Biochemist: How does a nanobody grip a patch where greasy side chains lie beside a tyrosine hydroxyl and a charged lysine? It has to cover the hydrocarbon without leaving polar groups stranded. That is the problem posed by our target, a stabilization protein from Bradyrhizobium.

The target sequence is: MKLRYARRARTDIDGIHEYISHHDQRAASAVVRRIQSASQLLAKYPGLGRGTDMVGVRVFPIVPFPYLIYYRVTGDALEVIHVRHGRRDAPKPEEVV

The starting nanobody is: EVQLLESGGGEVQPGGSLRLSCAASGFTFGLYVMSWYRQAPGKQREWVSVIAWFGQTSYAESVKGRFTISRDNAKNTLYLQMSSLRAEDTAVYYCAKEDLGDDDDKLYWGQGTLVTVKP

Co-folded model of the target and the binder:
Amino acid sequence: MKLRYARRARTDIDGIHEYISHHDQRAASAVVRRIQSASQLLAKYPGLGRGTDMVGVRVFPIVPFPYLIYYRVTGDALEVIHVRHGRRDAPKPEEVV
Amino acid sequence: EVQLLESGGGEVQPGGSLRLSCAASGFTFGLYVMSWYRQAPGKQREWVSVIAWFGQTSYAESVKGRFTISRDNAKNTLYLQMSSLRAEDTAVYYCAKEDLGDDDDKLYWGQGTLVTVKP
């Protein structure tokens, strides 16, 4: 299905890039690329995320960076609505490997 | 070099069970989304199931409730537990490593393992 980013999700991604770029521009680009690549996989497999308290909204954690992708299916599109930093208790990449 | 080796196929009666395995090497297994596909004779390859890095799963409607995908990241191994098998499940089953880059040609496949459900 088609991949789309809601305005708030776009603002989230831009903010993540800007924040990380102050310390490491290569890391900022890598995080954004991973968010984008994971979003493309969600468009392919929209059932991968877990349900949330909001009807029709699912959440998917990425690795190795501790971010969560919130999304829904809208018609023929997968719509990413938020990208947020994960909680401290979320599994870390080294714990998954 | 990415290598994926499926095993566990064979002949089974309707209603029977099989467990497929896929041994993976050449990449950091725990960082990748993995999937099973199948191809029946004369048909296009179809998606069966997918599993992400924390055990998140999704299934094709035709196999929900009968098949269970799992992974063991310590052993670099992907599994498909199949139960309540039907004649229409007869196919070559392929393990796949999903691509997380920009290149959509980097979906890697194993050689496949044949599952035959006898009438």

Structural biologist: Every structure and verdict here reflects a prediction model's picture of the interface rather than an experiment. Numbering runs sequentially along each chain, without an antibody scheme.

At the start, the binder's CDR2 covers the target's Leu48, Phe60 and Val63, while binder Val33 and Leu100 meet target Leu41. The binder's Tyr37, Trp47, Val50 and Glu98 surround target Tyr45, and Glu98 also forms a salt bridge with target Lys44. Each trial makes substitutions in the best binder so far, which we call the reference, and is compared with it.

Biochemist: What happens with Ala52Ile/Phe54Asn/Gln56Ser/Asp102Trp?

Structural biologist: It is far inferior by the score. Binder Ala52 and Gln56 originally lie against target Leu48 and Phe60, and Phe54 against target Pro61 and Val63, while Asp102 only grazes target Arg33. The variant has no reliable pose. Isoleucine may crowd the space that alanine fills, but the four effects cannot be separated.

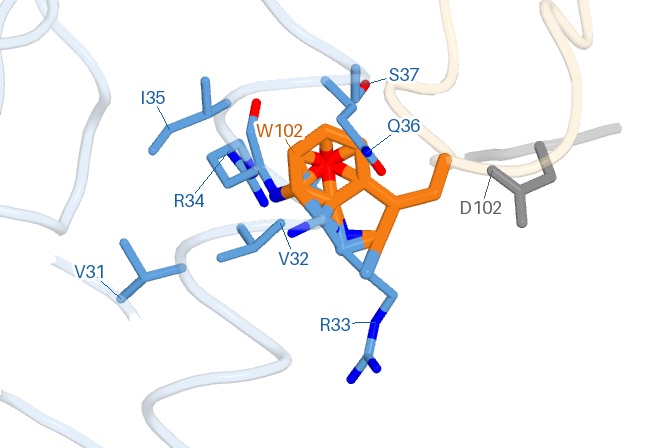
Asp102Trp near target Arg33, Gln36 and Ser37, with the old side chain gray, the new one orange and target residues blue. Throughout, dashed lines are the polar contacts of just the one model drawn; the text counts only contacts that most of the models share.

Biochemist: And Val50Phe/Leu100Trp?

Structural biologist: By the score, that pair is much inferior. Val50 sits against target Tyr45 and Leu48, while Leu100 touches target Leu41 and makes a backbone hydrogen bond to target Ser37. The variant cannot be placed with confidence. Both replacements are hydrophobic, so their size or shape may be the difficulty.

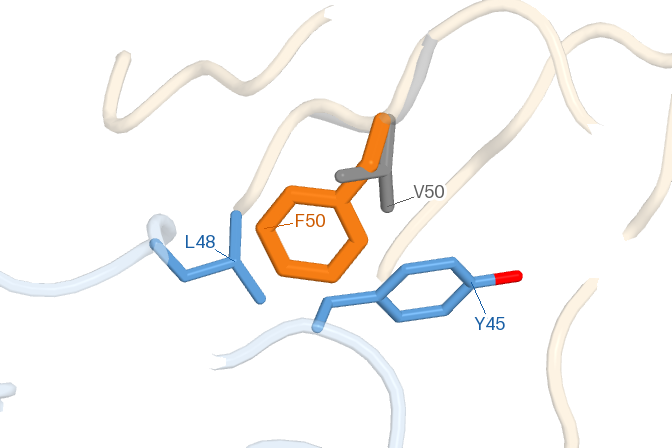
Val50Phe laid onto the reference pose, beside target Tyr45 and Leu48.

Biochemist: How does Trp53Val/Gln56Met/Thr57Lys fare?

Structural biologist: It scores as far inferior. Trp53 covers the target's Phe60, Ile62 and Val63 and hydrogen-bonds to its Pro61 backbone. Gln56 shares that surface, and Thr57 skims target Gly47 and Leu48. A ring and an amide go and a charge arrives, with no dependable pose to show which matters.

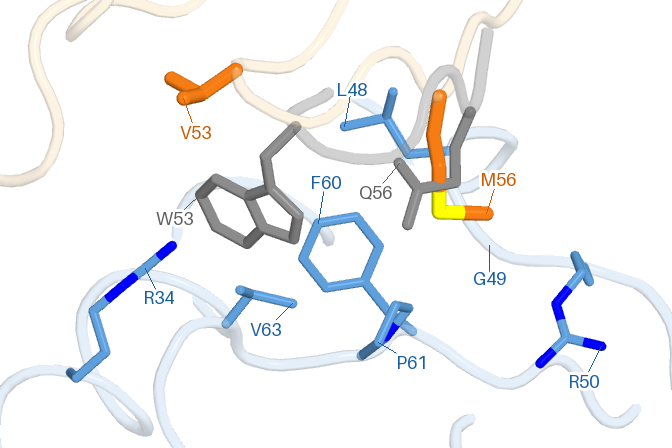
Gln56Met and Trp53Val with target Leu48, Phe60, Pro61 and Val63.

Biochemist: What about Val50Phe/Gly101Tyr/Leu107Tyr?

Structural biologist: This is inferior by a wide margin. Gly101 and Leu107 hardly reach target Ser37 and Lys44, respectively, and the new contacts are unresolved. Val50Phe recurs, which suggests limited room beside target Tyr45, although the added tyrosines could also contribute.

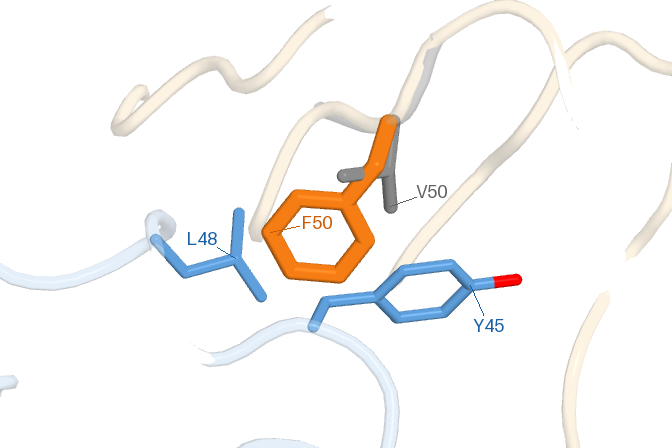
Val50Phe overlaid on the reference pose, with target Tyr45 and Leu48.

Biochemist: Where does Leu31Gln/Ala52Tyr/Leu100Glu/Asp102Glu land?

Structural biologist: Far inferior by the score, with no settled placement. The binder's Leu31 and Leu100 contact target Val63 and Leu41, respectively. Polar replacements would be costly to bury there, and tyrosine may not fit where Ala52 meets target Phe60.

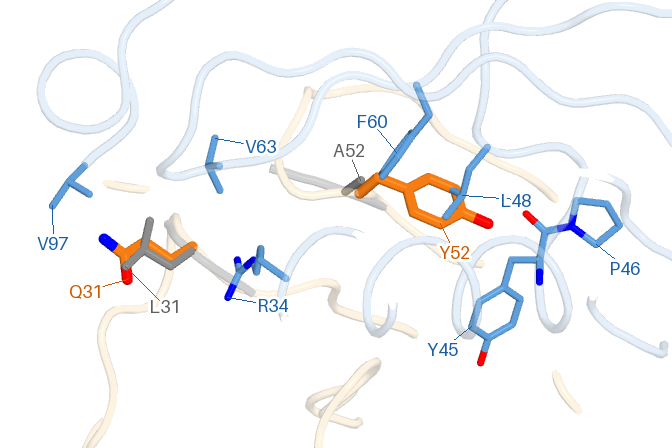
Ala52Tyr and Leu31Gln laid onto the reference pose, near target Arg34, Leu48, Phe60 and Val63.

Biochemist: And Gly30Val/Val50Leu/Leu100Asn/Leu107Asp?

Structural biologist: The score again rates it much inferior, so the starting design remains the reference. Gly30 and Leu107 have little or no contact to lose. Reshaping Val50 beside target Tyr45 and putting an amide by target Leu41 are plausible costs, but the variant's position is too uncertain to tell.

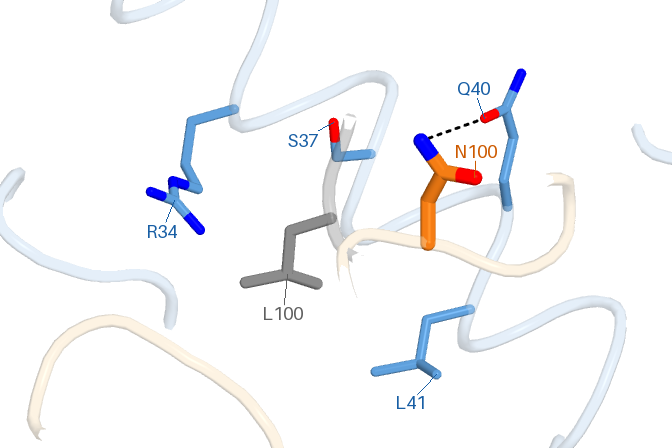
Leu100Asn with target Ser37, Gln40 and Leu41.

Biochemist: What comes of Phe54Asn/Ser58Asp/Leu100Ile/Gly101Thr?

Structural biologist: It is superior by the score, and all four substitutions enter the reference. Ile100 keeps the contact with target Leu41 and adds target Gln40, though the backbone hydrogen bond to target Ser37 goes. Asn54 retains target Pro61 but loses Val63. Asp58 still rests on target Gly47, and Thr101 only brushes target Ser37.

Elsewhere, binder Val33 gains target Leu48 and binder Trp53 gains target Arg34 and Leu41, while Glu98 loses its contact with that leucine. Isoleucine may help by changing shape while staying hydrophobic, but the credit belongs to the set.

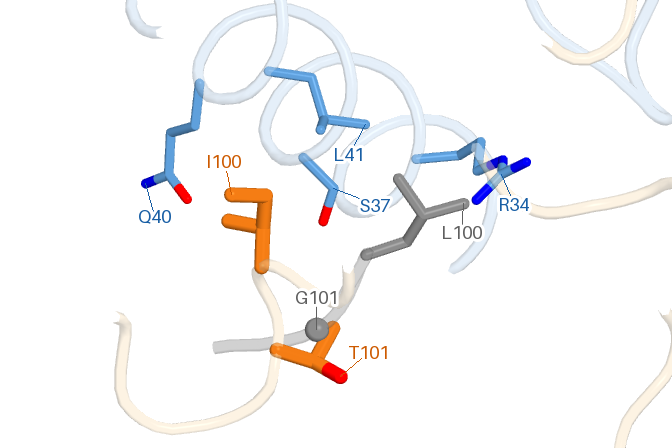
Leu100Ile and Gly101Thr beside target Ser37, Gln40 and Leu41.

Biochemist: From there, how does Val33Thr/Val50Gln/Ala52Val/Leu107Gln do?

Structural biologist: It is greatly inferior by the score. Binder Val33, Val50 and Ala52 all touch target Leu48 in the reference. Making the first two polar and the third larger probably disturbs that hydrophobic cluster, although no trustworthy pose emerges to confirm it.

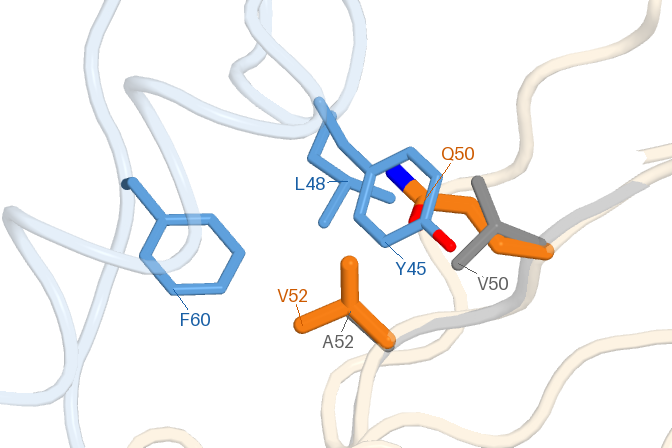
Val50Gln and Ala52Val laid onto the reference pose, with target Tyr45, Leu48 and Phe60.

Biochemist: What about Asn54Phe/Asp58Ser/Glu98Gly?

Structural biologist: The score puts it far below the reference, and its docking is uncertain. Two substitutions restore starting residues that are compatible with a defined interface. Suspicion therefore falls on Glu98Gly, which removes the carboxylate that pairs with target Lys44 and hydrogen-bonds to target Tyr45.

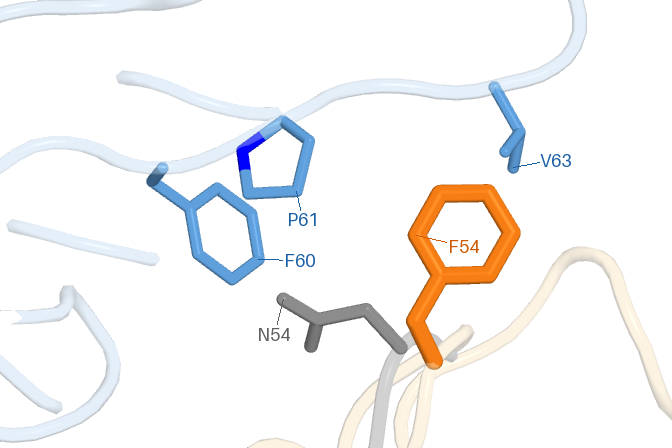
Asn54Phe near target Phe60, Pro61 and Val63.

Biochemist: And Val33Phe/Gln56Met/Glu98Asp?

Structural biologist: Much inferior by the score. In this reference, Gln56 hydrogen-bonds to target Arg50, a role methionine fills poorly. Phe33 adds bulk where valine meets target Leu41 and Leu48, and Asp98 shortens the acid's reach. Without a credible pose, any of these could be responsible.

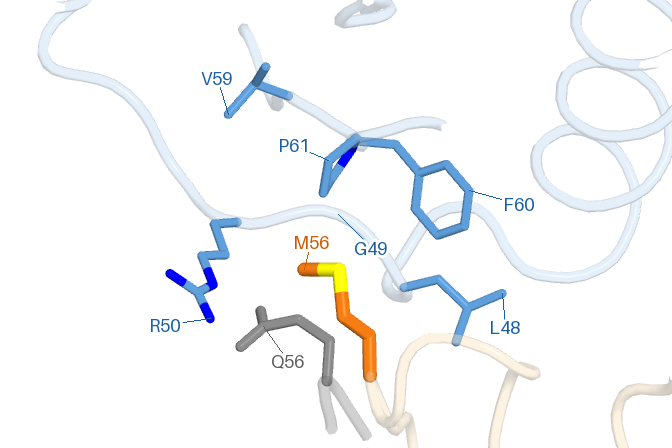
Gln56Met with target Leu48, Arg50 and Phe60.

Biochemist: How does Gln56Arg/Glu98Asp compare?

Structural biologist: It too scores as far inferior, but here the contacts can be read. Asp98 keeps the salt bridge to target Lys44 and the hydrogen bond to target Tyr45. Arg56 trades the hydrogen bond with target Arg50 for bonds to the target backbone at Leu48 and Gly49, and comes close to target Arg58. Repulsion between those positive charges may outweigh the new bonds, though a cost from the shorter acid remains possible.

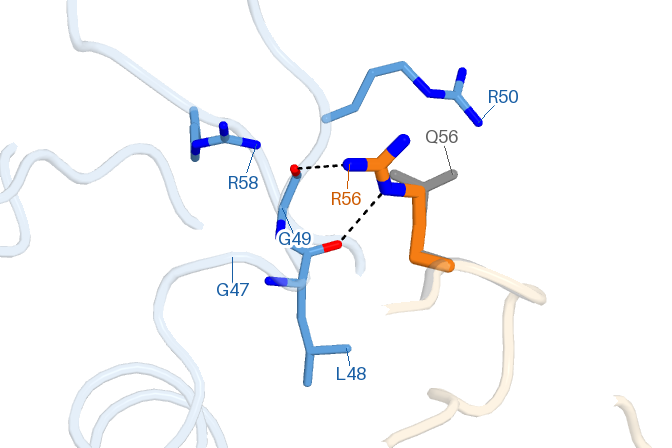
Gln56Arg among target Leu48, Gly49, Arg50 and Arg58.

Biochemist: What does Val50Leu/Asn54Phe/Thr57His/Asp58Gln give?

Structural biologist: A design that is far inferior by the score. Leu50 and Gln58 keep their predecessors' partners, Phe54 regains target Val63, and His57 just skims target Leu48. Binder Leu31 and Gln56 gain target Pro64 and Phe60, respectively. However, binder Val33 and Ala52 both lose target Leu48, and Trp53 loses target Leu41. Perhaps the longer Leu50 holds its neighbours away from the hydrophobic centre.

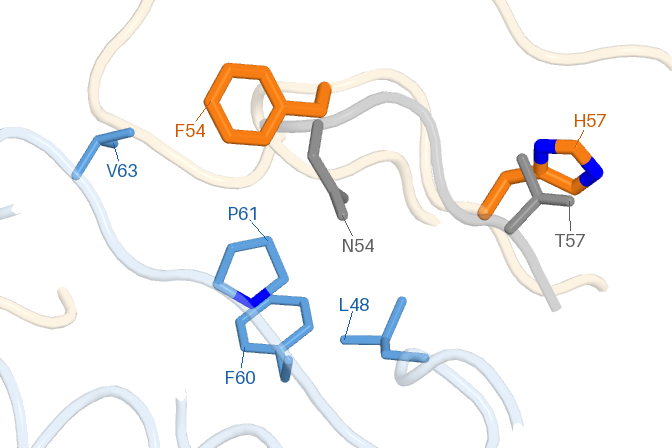
Asn54Phe and Thr57His with target Leu48, Phe60, Pro61 and Val63.

Biochemist: And Leu31Phe/Val33His/Val50Met/Glu98Leu?

Structural biologist: That is heavily inferior by the score, with no clear binding arrangement. Leucine cannot reproduce Glu98's polar bonds to target Lys44 and Tyr45. The other substitutions enlarge side chains facing the target's Val63, Leu41 and Leu48, so crowding may add to the loss.

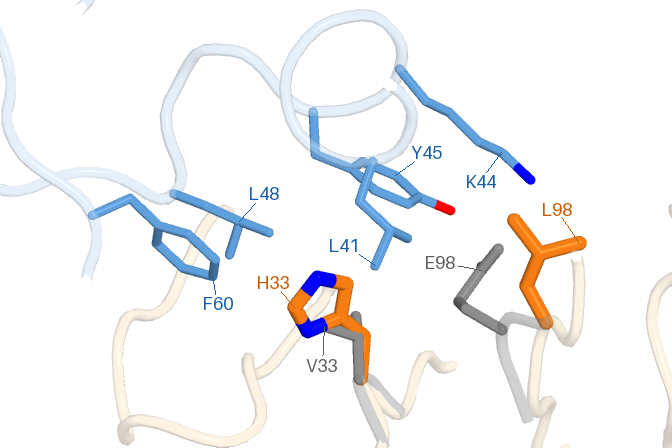
Glu98Leu and Val33His laid onto the reference pose, near target Leu41, Lys44, Tyr45 and Leu48.

Biochemist: How about Trp53Met/Gln56Asp/Asp58Gln/Glu98Val?

Structural biologist: By the score it is far inferior. Asp56 might in principle suit target Arg50, but there is no firm pose to support that. Trp53's broad contact surface is replaced, and valine removes the charge facing target Lys44. Losing Glu98 is a recurring suspect, though it is not isolated.

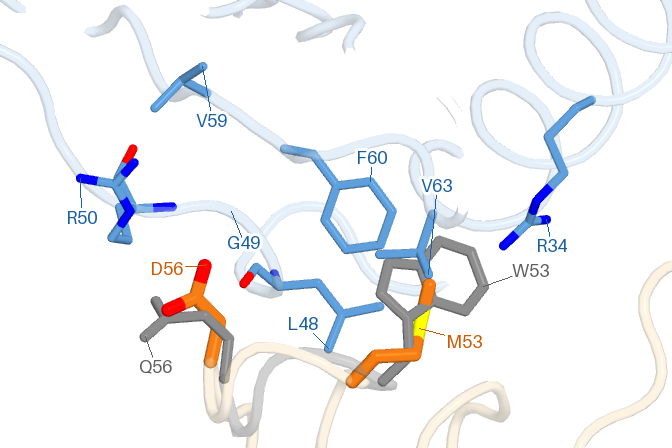
Trp53Met and Gln56Asp with target Arg34, Arg50, Phe60 and Val63.

Biochemist: What happens with Asp58Asn/Leu107Asp?

Structural biologist: It is inferior by the score, though less severely. Asn58 only grazes target Gly47, where aspartate rests against it, and Asp107 loses leucine's faint contact with target Lys44. No steady salt bridge appears, so placing an acid near a lysine does not guarantee pairing.

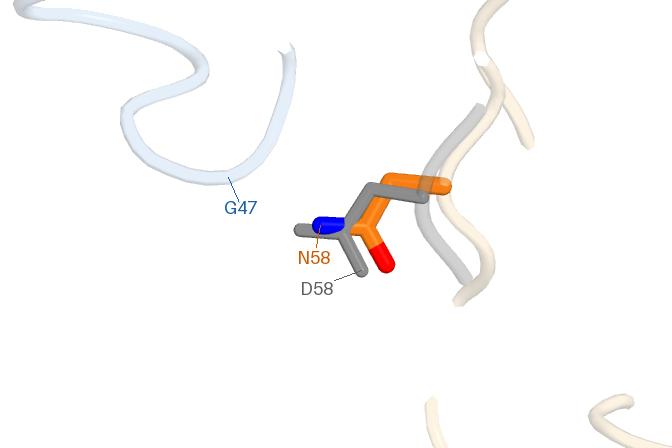
Asp58Asn beside target Gly47.

Biochemist: And Trp53Thr/Gln56Ser/Asp105Thr?

Structural biologist: The score rates it superior, and it becomes the reference. Thr53 gives up tryptophan's extensive contacts and merely brushes target Val63. Binder Asn54 now hydrogen-bonds to the backbone of target Pro61, as Trp53 does in the earlier designs, and reaches target Val63. Ser56 lies against target Leu48 instead of Arg50, and Thr105 meets target Lys44.

Binder Asp102 also gains a backbone hydrogen bond to target Gln40, while Leu31 loses its bond to target Arg34 and Val33 loses target Leu48. The large ring appears dispensable here, perhaps because its neighbour takes over part of its job.

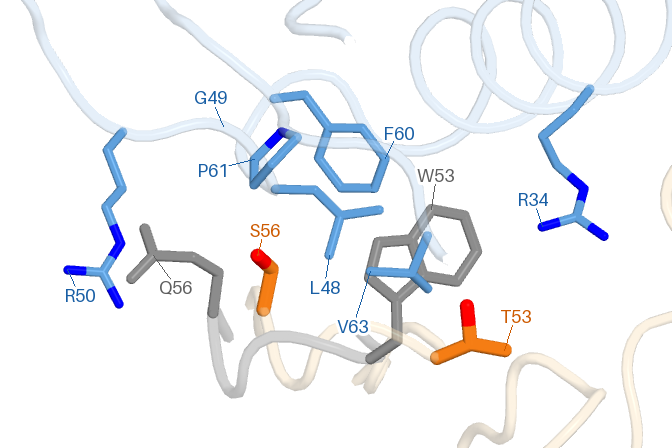
Trp53Thr and Gln56Ser near target Leu48, Arg50, Pro61 and Val63.

Biochemist: Where does Ser35Trp/Thr105Glu stand?

Structural biologist: It is far inferior by the score and cannot be positioned reliably. Ser35 lies at the edge of contact with target Tyr45, where tryptophan may crowd the surrounding binder residues. Glu105 replaces a threonine touching target Lys44, but whether the charges pair is unknown.

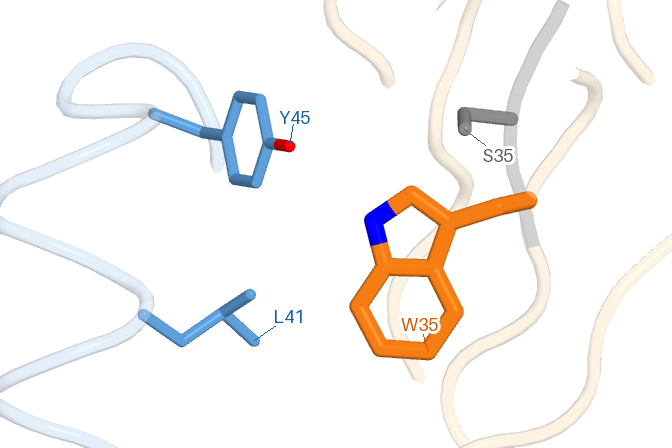
Ser35Trp with target Leu41 and Tyr45.

Biochemist: What about Phe29Val/Leu107Ile?

Structural biologist: This pair is superior by the score and is carried forward. Neither residue at binder position 29 makes steady target contact, and Ile107, like leucine, scarcely reaches target Lys44. Binder Asp102 gains target Gln36, while Thr105 loses target Lys44. These small shifts do not explain the improvement.

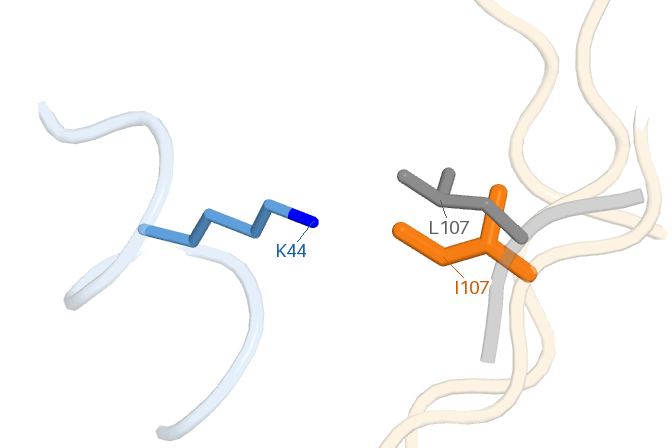
Leu107Ile near target Lys44.

Biochemist: And Asn54Leu/Glu98Met?

Structural biologist: Much inferior by the score, so the reference stands. Asn54 hydrogen-bonds to the backbone of target Pro61, and Glu98 engages target Lys44 and Tyr45. The replacements are roughly similar in size but nonpolar, and no convincing pose results. That suggests filling the space is not enough at one or both positions.

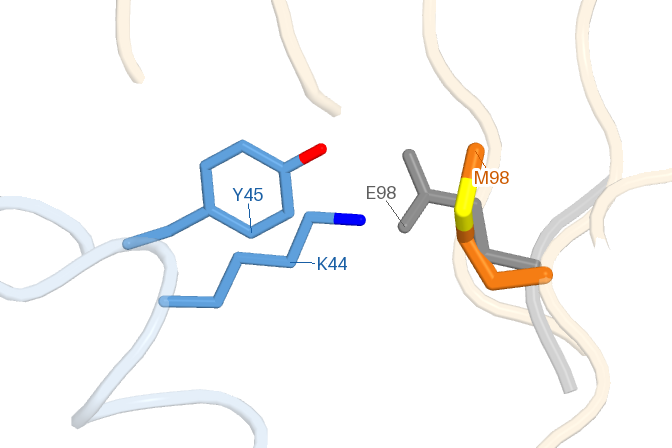
Glu98Met laid onto the reference pose, beside target Lys44 and Tyr45.

Biochemist: Which design is best overall?

Structural biologist: The one combining Phe54Asn/Ser58Asp/Leu100Ile/Gly101Thr, Trp53Thr/Gln56Ser/Asp105Thr and Phe29Val/Leu107Ile. It is far superior to the start by the score, and its interface is predicted with confidence.

Its sequence is: EVQLLESGGGEVQPGGSLRLSCAASGFTVGLYVMSWYRQAPGKQREWVSVIATNGSTDYAESVKGRFTISRDNAKNTLYLQMSSLRAEDTAVYYCAKEDITDDDTKIYWGQGTLVTVKP

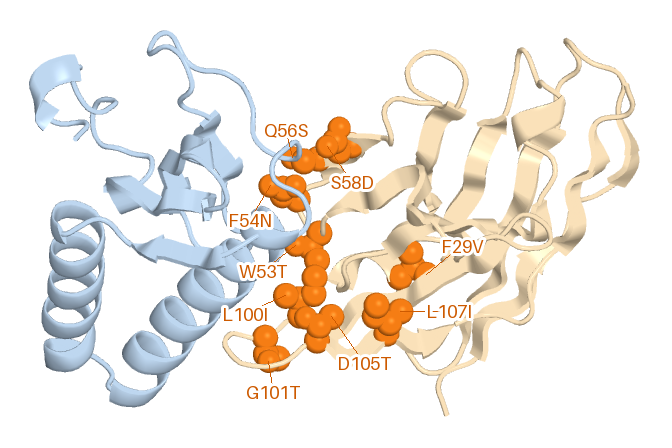
The whole final complex, with the target pale blue, the binder pale orange and side chains that differ from the start as orange spheres.

Biochemist: So what does this target want from a binder?

Structural biologist: The predictions favor compact hydrophobic side chains at the centre: binder Val33 and Ile100 on target Leu41, Val50 on target Tyr45 and Leu48, and Ala52 on target Leu48 and Phe60. They also favor keeping binder Tyr37 and Trp47 around target Tyr45, with Glu98 bonding to both that tyrosine and target Lys44.

Around this centre, the favored binder residues are small and polar. Asn54 meets the backbone of target Pro61, Ser56 target Leu48, Asp58 target Gly47, and Asp102 target Gln36 and Gln40.

The predictions disfavor designs that enlarge binder positions 33, 35, 50 or 52, make the hydrophobic centre polar, replace Glu98, or put arginine at position 56 near target Arg58. Since every trial changes several residues together, these preferences are inferences from combinations.